User: How can a small helical binder recognize a surface of exposed strands, where hydrophobic patches lie among charged side chains and backbone groups? The target is a DUF306 domain-containing protein from Hyphomicrobiales.

Target sequence: MNRAFAVVFAGLLAQPAAASEIHLDCERSNQTARVDVDTDRKFLQIMWSEGVAEEYTQGDSYISGPDKSGRKEKVVYVMSMEKSLVTFGTDRLCMEDGAAKCSEQHLRNTLDVGRGELRYNNGDEIAVLACRPAPPGRRF

Starting minibinder, 79 residues: GMLDRVPNMSTSEDLHFVIKQIKFAIEDDDEEWMRNVREAAPIVLERYRENPEAQADENTRDLYPRAEEAVARLEEAMR

Structure prediction before any mutation:
Amino acid sequence: MNRAFAVVFAGLLAQPAAASEIHLDCERSNQTARVDVDTDRKFLQIMWSEGVAEEYTQGDSYISGPDKSGRKEKVVYVMSMEKSLVTFGTDRLCMEDGAAKCSEQHLRNTLDVGRGELRYNNGDEIAVLACRPAPPGRRF
Amino acid sequence: GMLDRVPNMSTSEDLHFVIKQIKFAIEDDDEEWMRNVREAAPIVLERYRENPEAQADENTRDLYPRAEEAVARLEEAMR
């Protein structure tokens, strides 16, 4: 039996995954964030200096609620990259009205890797952080 | 503390948040972060135990044992 094809193919496939990672240190006057991206896994993590982390894996979801009015929502994470621009955030999709109707909400943030700029939308304001390359290695 | 930075969450969001923060703190092996979430997690668990509406909701009820398991993993990681 000739298995030379399998060995050669395995060797050729071992290389691409590591090139998919982006690691940035981002800052503004009173706030810093470490941002780690894996473009092949469609995965972005932010570690805020305030001690909170966020993870955006494309298509991950959870159910929020019921809140005090009885509303239930599905929260879906979005993460995609086109050229040097990473777009990420959440969609809140109505599952169940309460005493008040739920409405769909879509929050979007951008990470421009080419410009070194994170624009983070918390729903009230947009925070703009300047980003620089960080040492490689993901700890998550 | 940590909960002051994430306002207006439902009980299911509180439980999901704690599960994720524990995962992140362990993966990063960050002692200060682990201490912060170890301090916050019991508050979230107690909110669930004091909330019959949360306990009646299947989604929230399913999250609770996962949050307990996450806390156990955190305690082991901190030993």

Model: It has to cover the nonpolar patches while giving partners to the polar groups it takes out of water. All structures and binding effects here are computed predictions, with no measurement behind them. Mutations are made in the binder, and each mutant is compared with the template, the best design so far.

User: What does M2→I + R66→Q do? M2 grazes target G51, and R66 has no steady contact.

Model: Predicted affinity increases, and this becomes the template. I2 rests on target V52, Q66 stays free, and binder D28 stops packing against target R139. Better hydrophobic contact may help, though neither mutation is tested alone.

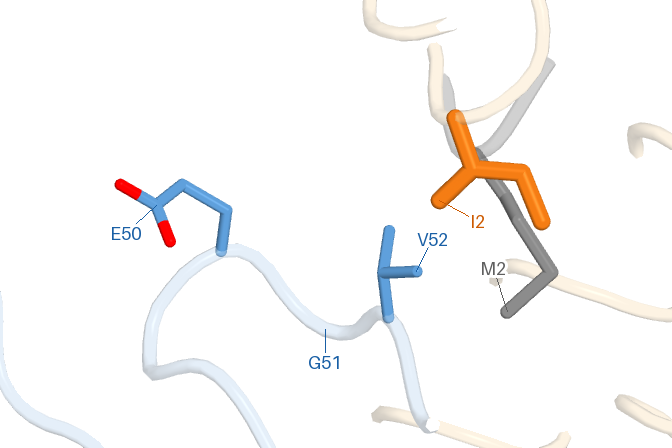
M2→I beside target E50, G51 and V52, with the old side chain gray, the new one orange and target residues blue. These views use one predicted model apiece and draw its polar contacts as dashes; the description keeps to bonds found in a majority of the models.

User: And D28→T, where the aspartate has a salt bridge to target R139?

Model: The mutation increases predicted affinity and is kept. T28 only brushes target R138 and R139, so its contacts do not explain the gain.

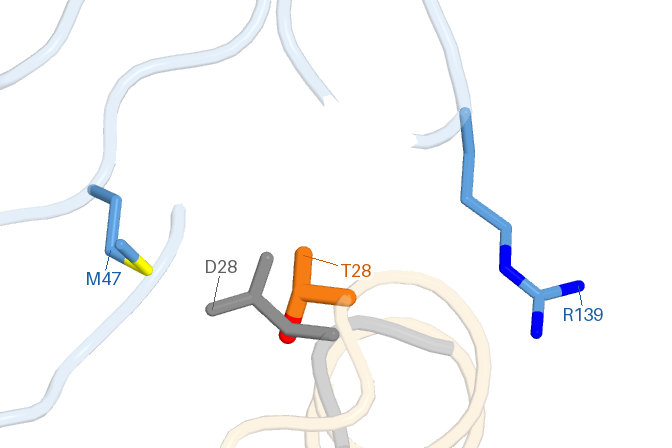
D28→T near target M47 and R139.

User: T60 lightly touches target G65. What about T60→S?

Model: Predicted affinity decreases, so T60 stays. Serine makes the same light contact; perhaps threonine's methyl group supports the binder's own packing.

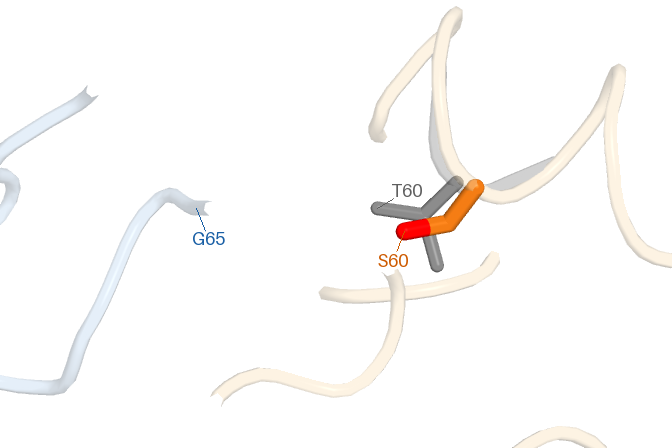
T60→S beside target G65.

User: Loop residue S10 hydrogen-bonds to the backbone of target G65. How does S10→L fare?

Model: It joins the template, with an increase in predicted affinity. L10 has no steady contact, but the pose shifts: binder T11 meets G65, and binder N59 loses its hydrogen bond to target I63. The benefit may come from this repositioning.

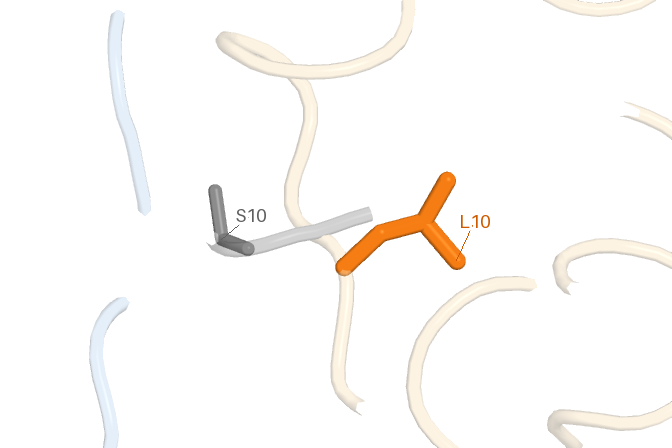
S10→L, with the old binder laid onto the new pose.

User: What about F24→D + D29→A? F24 lies against target Q45, A53 and R139, while D29 pairs with target R138.

Model: Predicted affinity decreases sharply, and no reliable binding mode emerges. Placing a charge against nonpolar A53 and removing a salt bridge could both be costly.

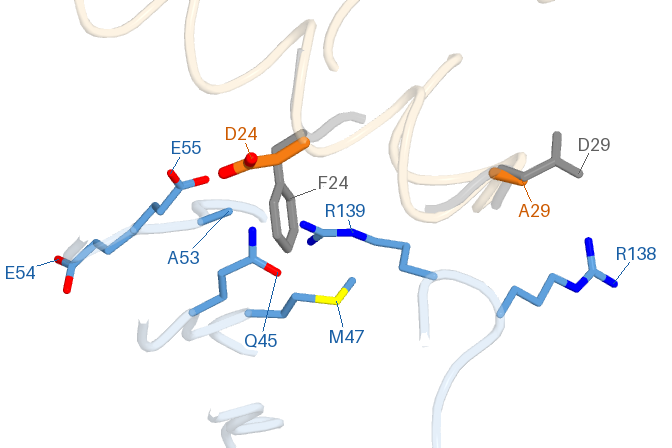
F24→D + D29→A laid onto the template's pose, near target Q45, A53, R138 and R139.

User: And G1→Y + T11→Y + T28→D? In the template, G1 skims target E50 and V52, T11 contacts target G65, and T28 contacts target M47.

Model: There is a large decrease in predicted affinity, and the binder's placement is uncertain. The tyrosines may be too bulky, or aspartate may suit M47 poorly in the shifted pose.

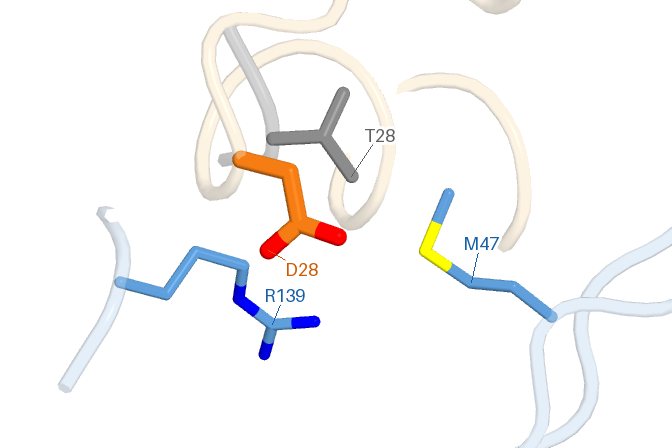
T28→D laid onto the template's pose, near target M47 and R139.

User: F17 covers target V52, while E27 and D29 form salt bridges to target R139 and R138. What follows from F17→Y + E27→D + D29→A?

Model: Predicted affinity decreases steeply, with no dependable pose to inspect. Burying a hydroxyl or losing the R138 bridge might be responsible, but the effects are not separated.

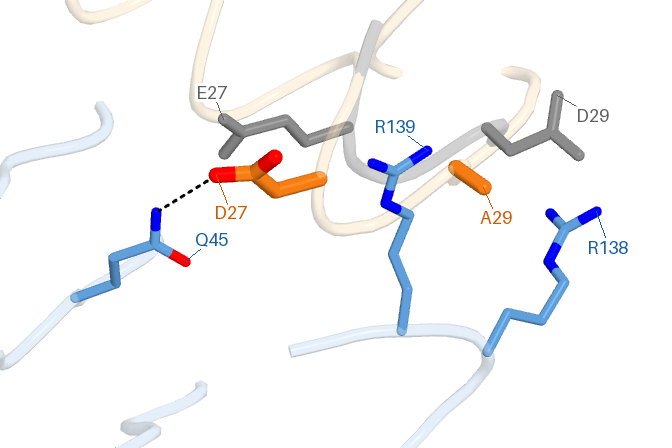
E27→D + D29→A near target Q45, R138 and R139.

User: H16 sits against target Y62 and Y77. What does H16→F do?

Model: It decreases predicted affinity. Phenylalanine touches both tyrosines too, so the contacts leave the loss unexplained.

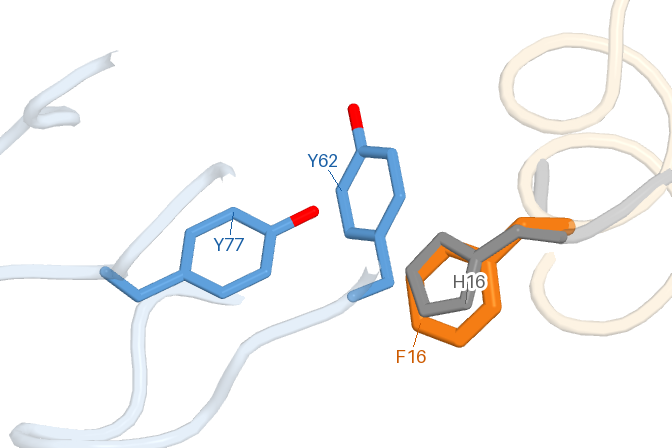
H16→F beside target Y62 and Y77.

User: How about E27→N + N59→F? E27 pairs with target R139, and N59 just reaches target I63 and K72.

Model: Predicted affinity is about the same, and the template stands. F59 settles against I63 and K72, N27 only grazes target R139 and F140, and binder T28 leaves target M47. Gains and losses may cancel.

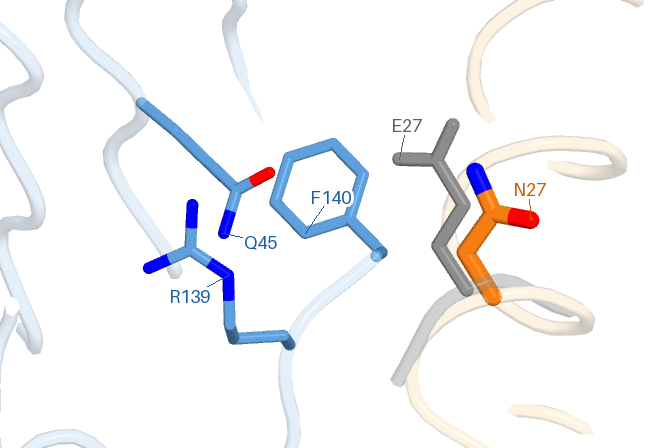
E27→N near target Q45, R139 and F140.

User: Back at the histidine against target Y62 and Y77, what about H16→I?

Model: Predicted affinity holds roughly level, so H16 remains. I16 contacts only Y62, and binder K20 loses its salt bridge to target E55. An aromatic ring seems unnecessary here.

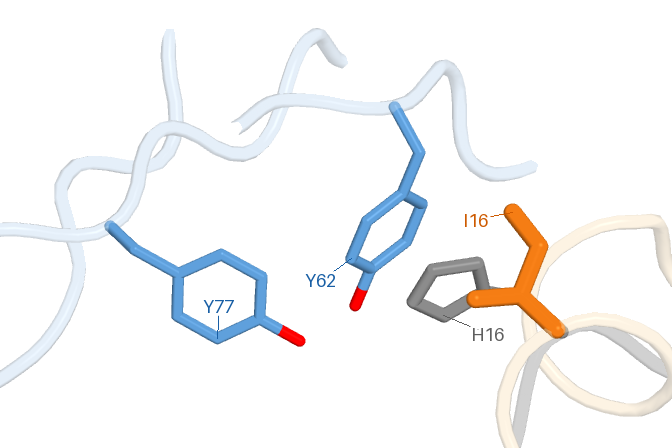
H16→I beside target Y62 and Y77.

User: And I2→M + K20→E? I2 now brushes target G51 and V52, and K20 pairs with target E55.

Model: For this mutant, predicted affinity decreases. M2 grazes V52, E20 grazes target Y77, and binder Q21 loses its packing on target A53. Repulsion between E20 and E55 is plausible, though the reversion at position 2 may contribute.

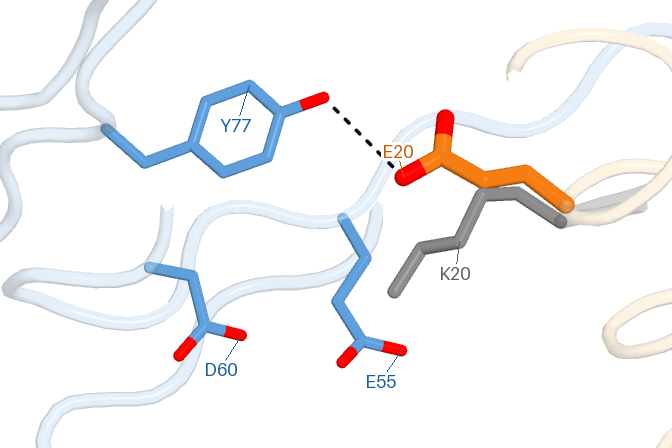
K20→E near target E55, D60 and Y77.

User: What does E27→D do alone, at the salt bridge to target R139?

Model: It leaves predicted affinity essentially unchanged and is not adopted. The shorter acid keeps both packing and bridge, which suggests that F17→Y, D29→A or the combination caused the earlier triple mutant's loss.

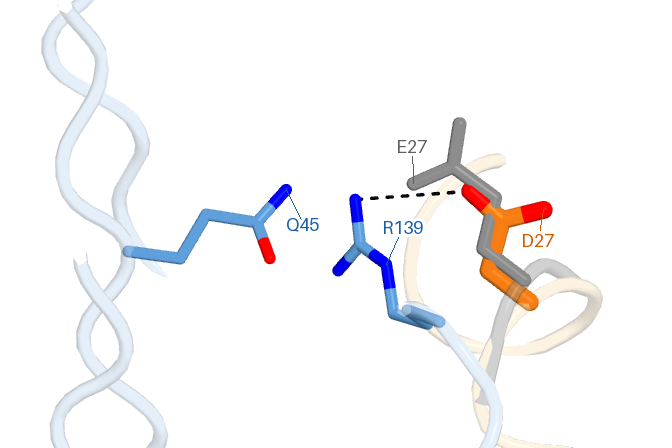
E27→D beside target Q45 and R139.

User: What about I2→A + F17→R? I2 lightly contacts target G51 and V52, and F17 rests on that valine.

Model: Predicted affinity decreases greatly, and the binder finds no convincing position. The pair probably strips hydrophobic cover from V52 while bringing a charge beside it.

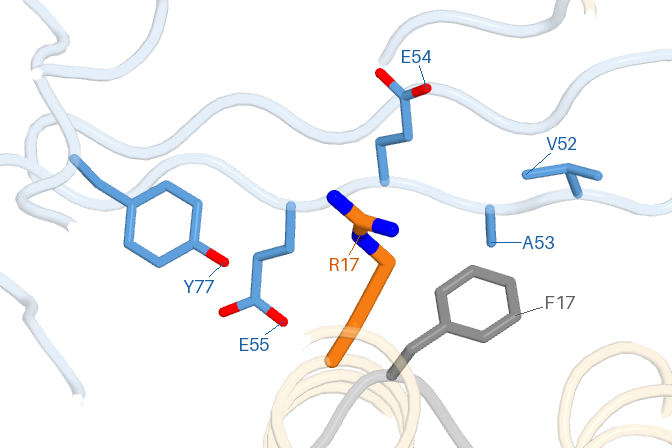
F17→R near target V52, A53, E54, E55 and Y77.

User: E13 hydrogen-bonds to target Y62 and S64 and forms a salt bridge with target R92. How does E13→F fare?

Model: A decrease in predicted affinity follows. The binder takes a different pose, in which F13 has no lasting contact. Glutamate's polar network likely helps set the orientation.

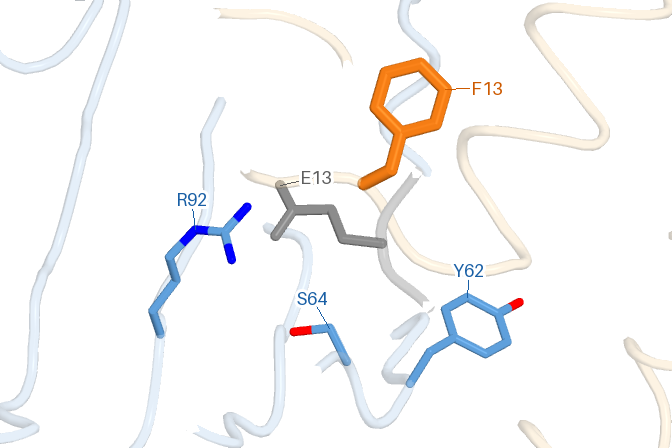
E13→F near target Y62, S64 and R92.

User: And R5→M + Q21→R + F24→L? R5 skims target V52 and E54, Q21 hydrogen-bonds to the backbone of target A53, and F24 contacts target Q45, A53 and R139.

Model: Predicted affinity decreases by a wide margin, leaving no trustworthy pose. Arginine may not fit where glutamine meets the strand's backbone, but any of the three could contribute.

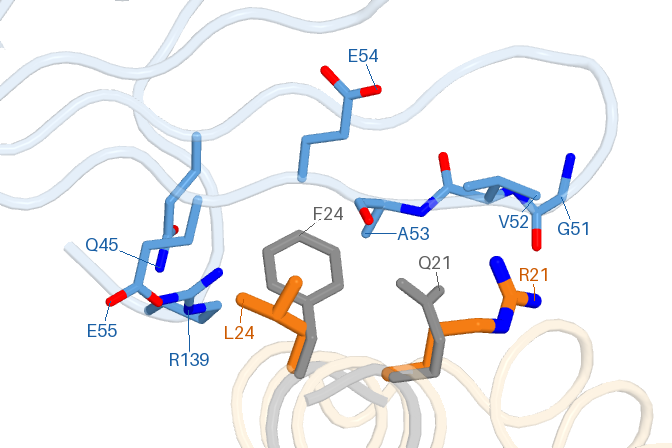
Q21→R + F24→L laid onto the template's pose, near target Q45, A53, E55 and R139.

User: What about F24→V + W33→M? F24 has those same partners, and W33 spans target M47, G51, V52 and A53.

Model: Predicted affinity increases, and both mutations enter the template. V24 contacts target A53 and E55, and M33 keeps M47. Binder K20 gains packing on E55, while T28 loses M47. Smaller nonpolar side chains may together let the helix sit better, although the mutant carrying L24 shows that shrinking is no guarantee.

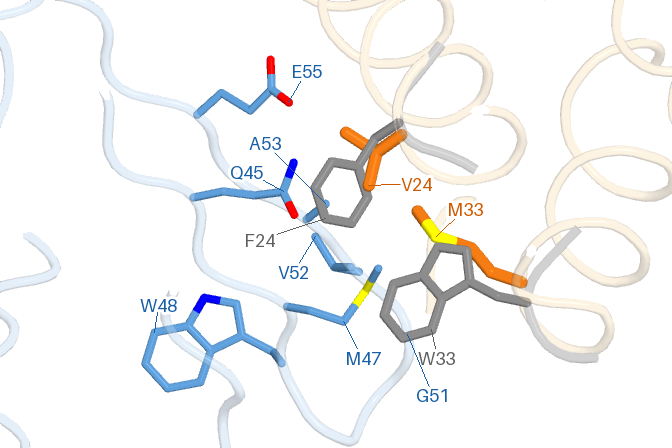
F24→V + W33→M near target Q45, M47, A53 and E55.

User: What does D14→G + P42→A + Q55→R do? None of these residues steadily touches the target.

Model: The trio increases predicted affinity and is carried forward. The new residues make no steady contact either. Elsewhere, binder I2 and L10 gain packing on target V52 and D67, while binder M9 and E13 lose packing on target K68 and Y62, and S12 loses a hydrogen bond to target I63. The effect is presumably indirect, perhaps through removing a proline from a helix.

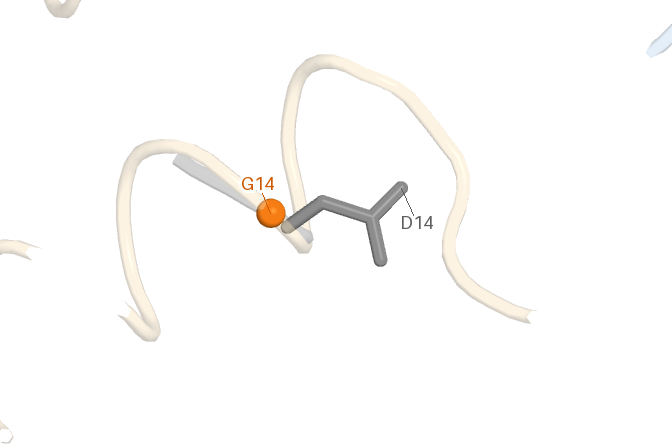
D14→G on the binder's second helix.

User: And S12→L + D57→N? S12 hydrogen-bonds to the backbone of target G65, while D57 lies on target P66 and pairs with target K72.

Model: Predicted affinity decreases sharply. L12 contacts target Y62, and N57 hydrogen-bonds to the G65 backbone. Binder K20 gains a hydrogen bond to target Y77, and E13 loses packing on target S64. The new contacts apparently cannot replace the serine's hydrogen bond and the K72 bridge together.

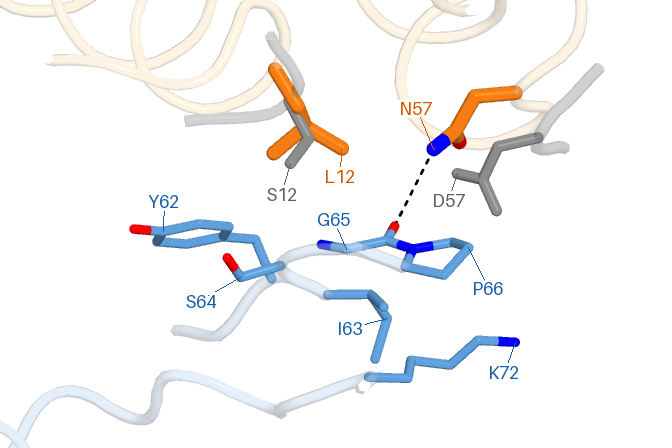
S12→L + D57→N near target Y62, G65, P66 and K72.

User: Which design is best overall?

Model: The template carrying M2→I + S10→L + D14→G + F24→V + D28→T + W33→M + P42→A + Q55→R + R66→Q. Its predicted affinity is far above the starting design's, and its interface is modelled with confidence.

Final sequence: GILDRVPNMLTSEGLHFVIKQIKVAIETDDEEMMRNVREAAAIVLERYRENPEARADENTRDLYPQAEEAVARLEEAMR

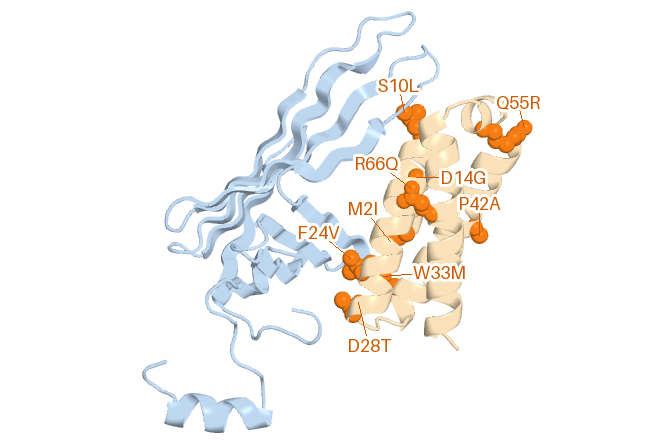
The final complex, with the target pale blue, the binder pale orange and side chains that differ from the start as orange spheres.

User: What does this target want from a binder?

Model: The predictions favor a nonpolar patch held in place by polar contacts, mostly along the binder's second helix. Binder I2 and F17 cover target V52, and the modestly sized V24 and M33 meet target A53 and M47. Binder S12 and Q21 hydrogen-bond to the target backbone at G65 and A53, while position 16 accepts histidine or isoleucine against target Y62.

Around these, the favored charges are complementary: binder E13, K23, D29 and D57 pair with target R92, E55, R138 and K72, respectively, and either acid at binder position 27 pairs with target R139.

The predictions disfavor phenylalanine at binder positions 13 and 16, and serine at 60. With less certainty, since these came in combinations, they also argue against charge at 17 or 24, an acid at 20, bulk at 12 or 21, and removing the acids at 29 and 57.